# Fitting a minibinder to a Streptomyces tetratricopeptide repeat protein

The starting design is a 64-residue minibinder that rests its second and third helices against a largely helical patch of its target, a tetratricopeptide repeat protein from Streptomyces.

Target: MLSAPHMDGDRDHPDRACALVRYSHLLHDQGNTEAALTEVKNAIRIYTEKYGSQHPYVAEARYRRALIRKGSASGGRPPRWREDLVTAREIYLRVHPQDHPLIRRIEEELGDDPGPAPGGSPDERHP

Starting binder: SRRRFRRLLSSVSVDNVPDSPEEFAELFDELLELAVGNEEELEEGLDAFEAAMREFRRRRRRRR

From the binder's helix 2, Phe28, Asp29 and Leu32 meet the surface around target Arg22, and Val36, in the following loop, reaches target Gln30. From helix 3, Leu46 and Phe49 lie over target Ala19 and its neighbours, while Glu43 and Arg57 form salt bridges. All structures and binding effects described here are inferred by computation, not observed in experiments.

## Helix 3 near target Asp15

Q: The binder's Glu50 lies against target His13 and Asp15, and its Met53 touches the same aspartate. What happens with Glu50Arg and Met53Phe together?

A: Predicted affinity is lower than for the starting design, and the mutant has no reliable placement on the target. An arginine near an aspartate may look attractive, but this pair cannot tell us what either change does alone.

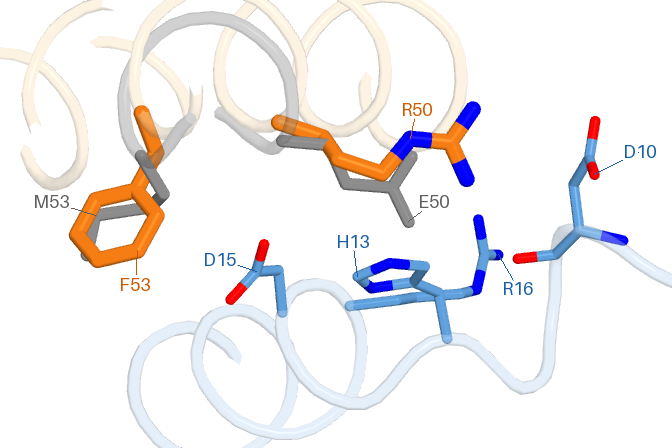
Glu50Arg and Met53Phe overlaid on the earlier pose, with old side chains gray, new ones orange, and target Asp10, His13, Asp15 and Arg16 blue. Here and below, any dashes link polar atoms that lie close in one sampled model; the discussion ignores those that don't recur across predictions.

Q: What about Met53Tyr alone, replacing the methionine that touches target Asp15?

A: This is expected to reduce affinity. The binding arrangement becomes uncertain, perhaps because a rigid ring cannot follow the surface as flexible methionine does.

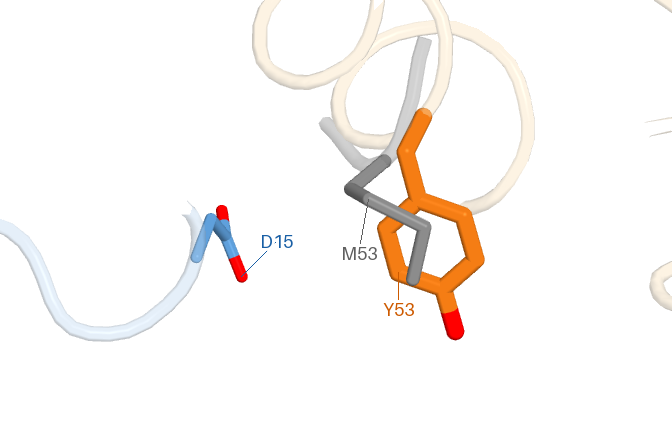
Met53Tyr overlaid on the earlier pose beside target Asp15.

Q: How does Met53Arg fare, offering a positive charge at that same contact with target Asp15?

A: It is predicted to be deleterious. No dependable pose emerges to support a new salt bridge. Methionine's nonpolar packing may matter more here than pairing opposite charges.

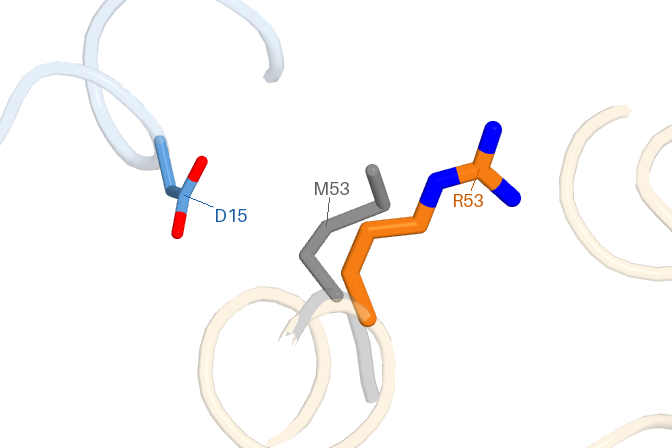
Met53Arg overlaid on the earlier pose beside target Asp15.

Q: The binder's Ala51 makes no lasting contact with the target. What does Ala51Glu do?

A: Predicted affinity is lower, and the binder's position becomes unclear. The contacts do not explain this result.

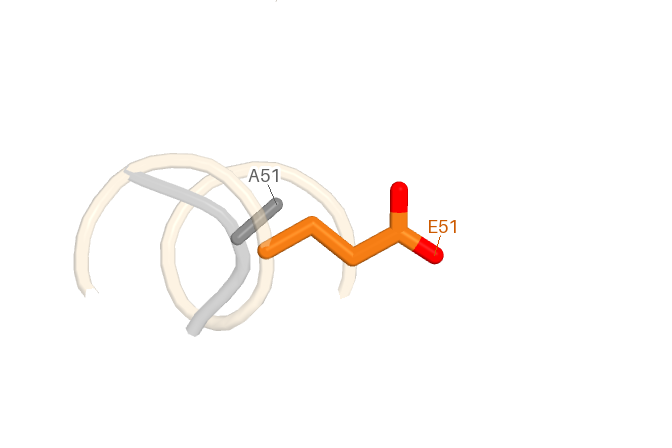
Ala51Glu overlaid on the earlier pose, with no target residue close enough to draw.

## The target's arginines and Tyr23

Q: The binder's Glu43 forms salt bridges with target Arg11 and Arg16. What follows from Glu43Tyr?

A: The change is expected to reduce affinity and yields no trustworthy pose. Tyrosine can stack against arginine, but it lacks the negative charge that probably suits this pair of basic residues.

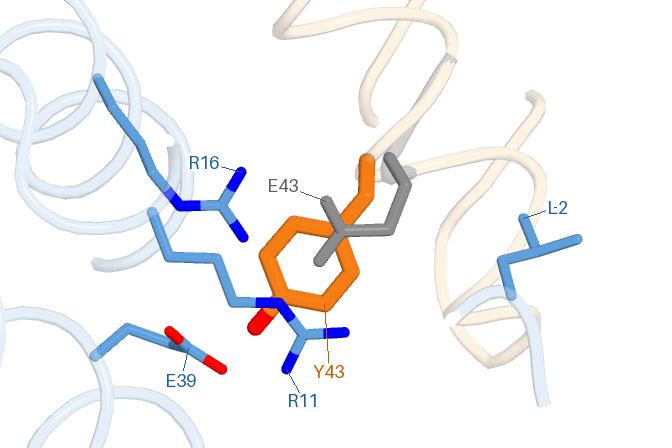
Glu43Tyr overlaid on the earlier pose among target Leu2, Arg11, Arg16 and Glu39.

Q: On helix 2, the binder's Asp29 makes a salt bridge with target Arg22. What is the effect of Asp29Thr?

A: It is predicted to be deleterious, so the starting design remains the best design so far. The new contacts are uncertain. Threonine is uncharged and is a poor helix former, and the lost charge pairing is a plausible cause.

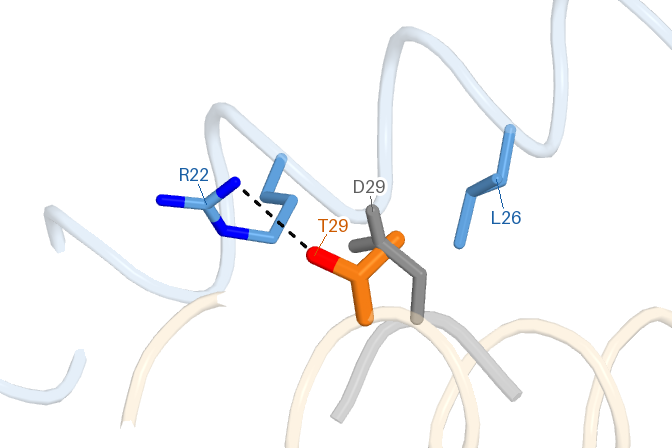
Asp29Thr with target Arg22 and Leu26.

Q: The binder's Leu42, early in helix 3, leans on target Tyr23. How does Leu42Val compare?

A: Predicted affinity is higher, and Val42 is carried forward. Valine still touches target Tyr23, while the binder's Leu32 loses contact with target Arg22. The shorter side chain may let the helices settle differently, though the contacts give no clear reason for the gain.

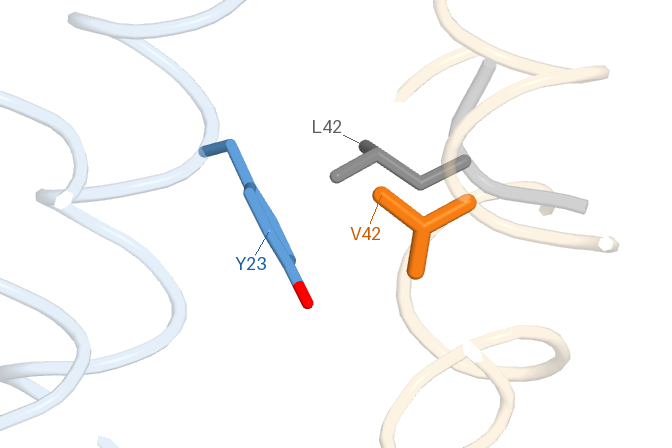
Leu42Val beside target Tyr23.

## The surface from target Asp15 to Tyr23

Q: The binder's Leu32 now rests on target Tyr23, and its Arg57 forms a salt bridge with target Asp15. What if Leu32Phe and Arg57Tyr are made together?

A: Predicted affinity is far lower than for the best design so far, and the mutant cannot be placed with confidence. Crowding at position 32, loss of the charge at position 57, or both could be responsible.

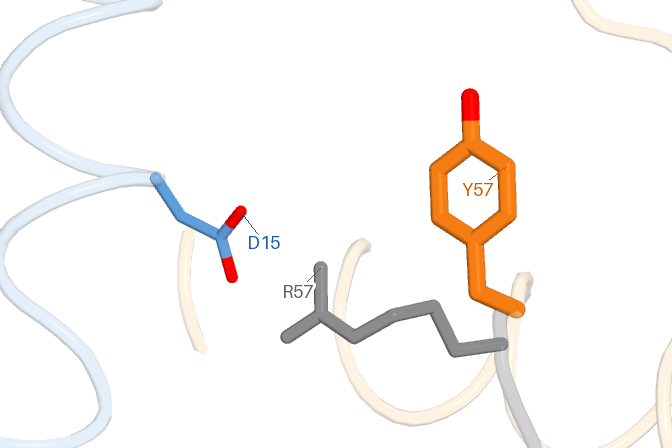
Arg57Tyr overlaid on the earlier pose beside target Asp15.

Q: With Val42 in place, the binder's Met53 still touches target Asp15. How does Met53Tyr behave in this setting?

A: It is expected to reduce affinity sharply, again without a settled pose. The change at position 42 does not seem to make this site any more hospitable to tyrosine.

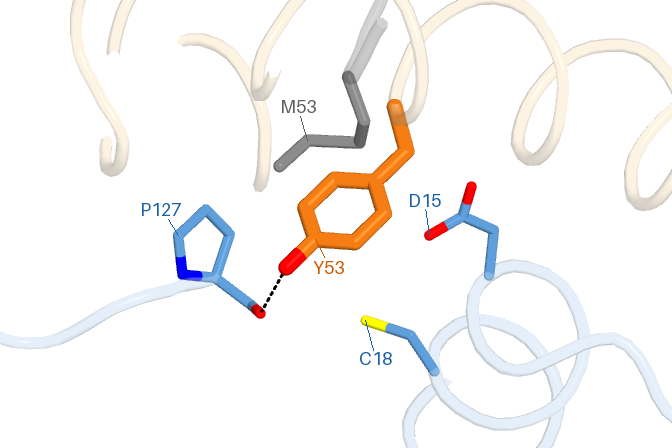
Met53Tyr with target Asp15, Cys18 and Pro127.

Q: And Met53Phe, which replaces the methionine beside target Asp15 with a ring lacking the hydroxyl?

A: This is predicted to be strongly deleterious, with no reliable pose, so tyrosine's hydroxyl is unlikely to be the whole problem. Phenylalanine, tyrosine and arginine are all larger than methionine, which suggests limited room. Phe53 may also have contributed to the first mutant's decline.

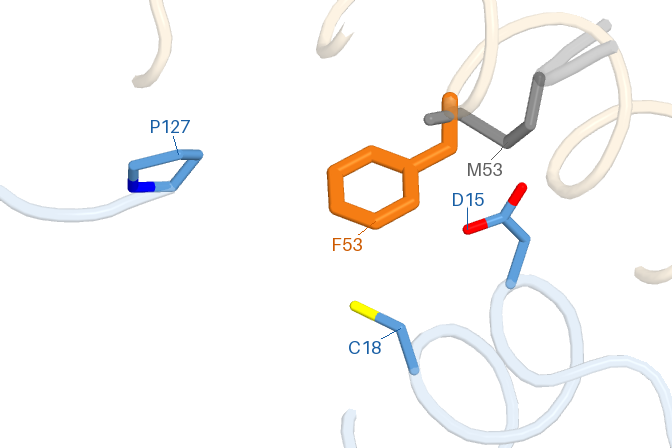
Met53Phe with target Asp15, Cys18 and Pro127.

## Helix 2 along target Ala19 to Leu26

Q: In the best design so far, Glu33 lies against target Leu26. What does Glu33Ser bring?

A: Predicted affinity is lower. Serine keeps that contact, and the binder's Glu50 gains one with target His13, so lost contacts do not account for it. Serine's weak preference for helices is one possible explanation.

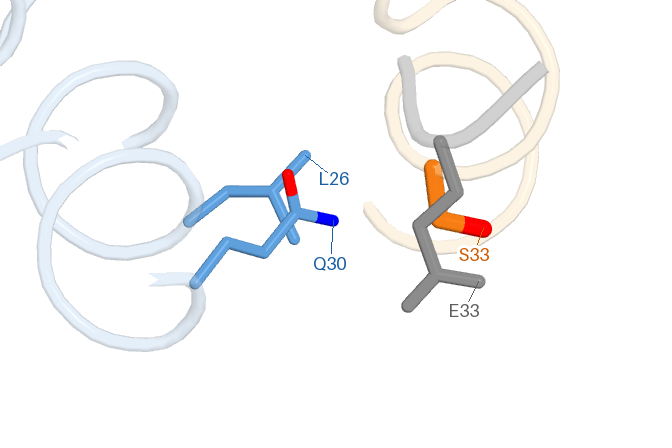
Glu33Ser with target Leu26 and Gln30.

Q: The binder's Phe28 sits against target Ala19 and Arg22. What comes of adding a hydroxyl through Phe28Tyr?

A: The change is expected to reduce affinity greatly, and no convincing pose remains. The hydroxyl may crowd a snug site or become buried without a hydrogen-bond partner.

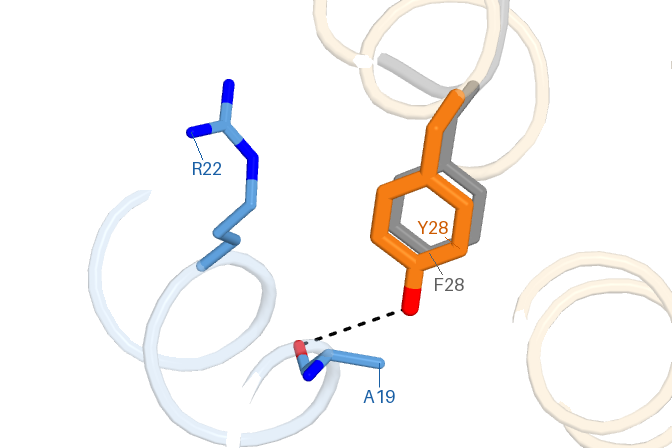
Phe28Tyr with target Ala19 and Arg22.

Q: Back at the binder glutamate that touches target Leu26, how does Glu33Ala fare?

A: It is predicted to be beneficial, and Ala33 joins Val42 in the best design so far. Alanine keeps the leucine contact, as serine does, so merely shortening the side chain is not enough. Alanine is nonpolar and favors helices, which probably suits a helical position facing a leucine.

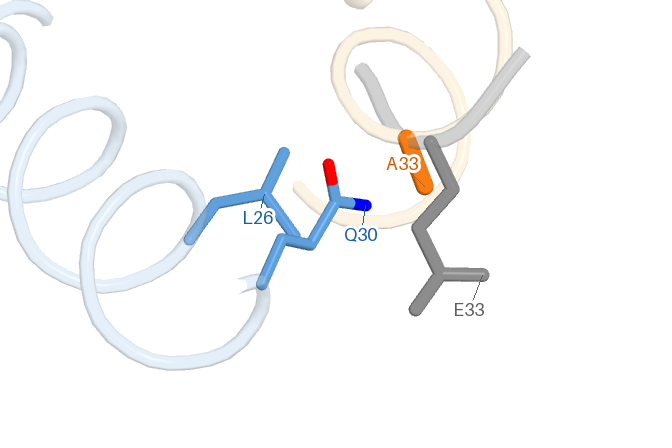
Glu33Ala with target Leu26 and Gln30.

## Around target Arg16 and the margins of the site

Q: The binder's Gly45 has no persistent target contact, while its Glu50 now touches target Asp15 and Arg16, forming a salt bridge with the latter. What happens with Gly45Ala plus Glu50Val?

A: The pair is expected to enhance affinity, and both changes are kept. Val50 touches the same residues without the salt bridge, Ala45 makes no steady contact, and Ala33 parts from target Leu26. Alanine may stabilize helix 3 relative to glycine, and valine may relieve repulsion from target Asp15. Neither change can be credited separately.

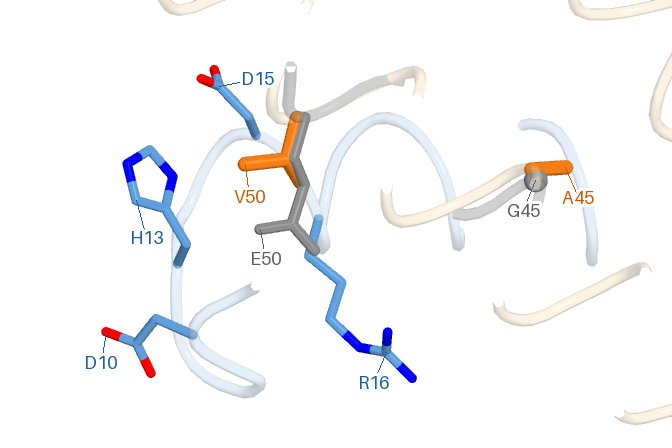
Glu50Val and Gly45Ala with target Asp10, His13, Asp15 and Arg16.

Q: The binder's Ala25 only grazes target Arg22, while its Arg57 pairs with the charge of target Asp15. Where do Ala25Tyr and Arg57His lead?

A: Together they are predicted to be deleterious, and neither is kept. Tyr25 makes fuller contact with the arginine, but His57 scarcely reaches the aspartate. Histidine is shorter and mostly neutral, so the lost salt bridge may outweigh the added packing, although the two effects are not isolated.

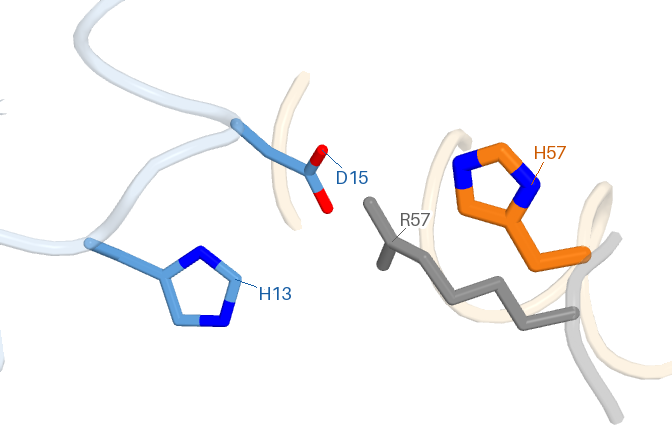
Arg57His with target His13 and Asp15.

Q: Ser11, on the binder's helix 1, has no consistent contact with the target. What does Ser11Ala do?

A: It is predicted to be roughly neutral, and serine stays. Ala11 also makes no steady contact, which fits the lack of effect. The binder's Glu43 loses its bridge to target Arg11, hinting that this particular pairing is dispensable.

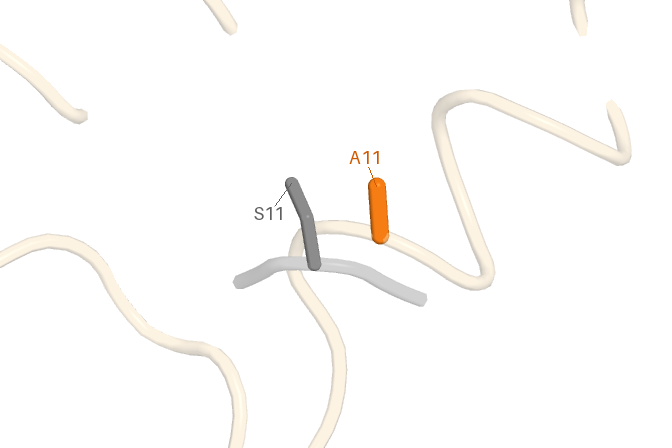
Ser11Ala, with no target residue close enough to draw.

## The whole interface

The best design overall carries Glu33Ala, Leu42Val, Gly45Ala and Glu50Val. Its predicted affinity is far higher than the starting design's, and its interface is modelled with moderate confidence.

Final binder: SRRRFRRLLSSVSVDNVPDSPEEFAELFDELLALAVGNEEEVEEALDAFVAAMREFRRRRRRRR

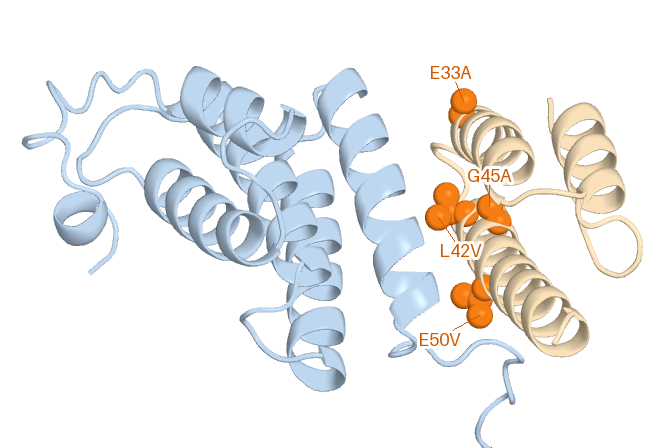
The final complex, with the target pale blue, the binder pale orange, and side chains that differ from the start as orange spheres.

The predictions favor a nonpolar centre. Binder Phe28, Leu46 and Phe49 surround target Ala19, binder Leu32 and Val42 meet target Tyr23, and binder Val36 reaches target Leu26 and Gln30. Positions 36, 46 and 49 are never varied, so their roles rest on modelled contacts alone.

Around that centre, they favor complementary charges: binder Asp29 for target Arg22, binder Glu43 for target Arg11 and Arg16, and probably binder Arg57 for target Asp15. They also prefer flexible methionine at binder position 53, valine at 42, alanine at 33, and Ala45 with Val50 as a pair.

What the predictions argue against is removing those three charged side chains, placing serine at 33 or glutamate at 51, and adding bulk at 28 or 53. Every mutant that introduces an aromatic side chain has lower predicted affinity, whereas every retained change installs a small nonpolar one.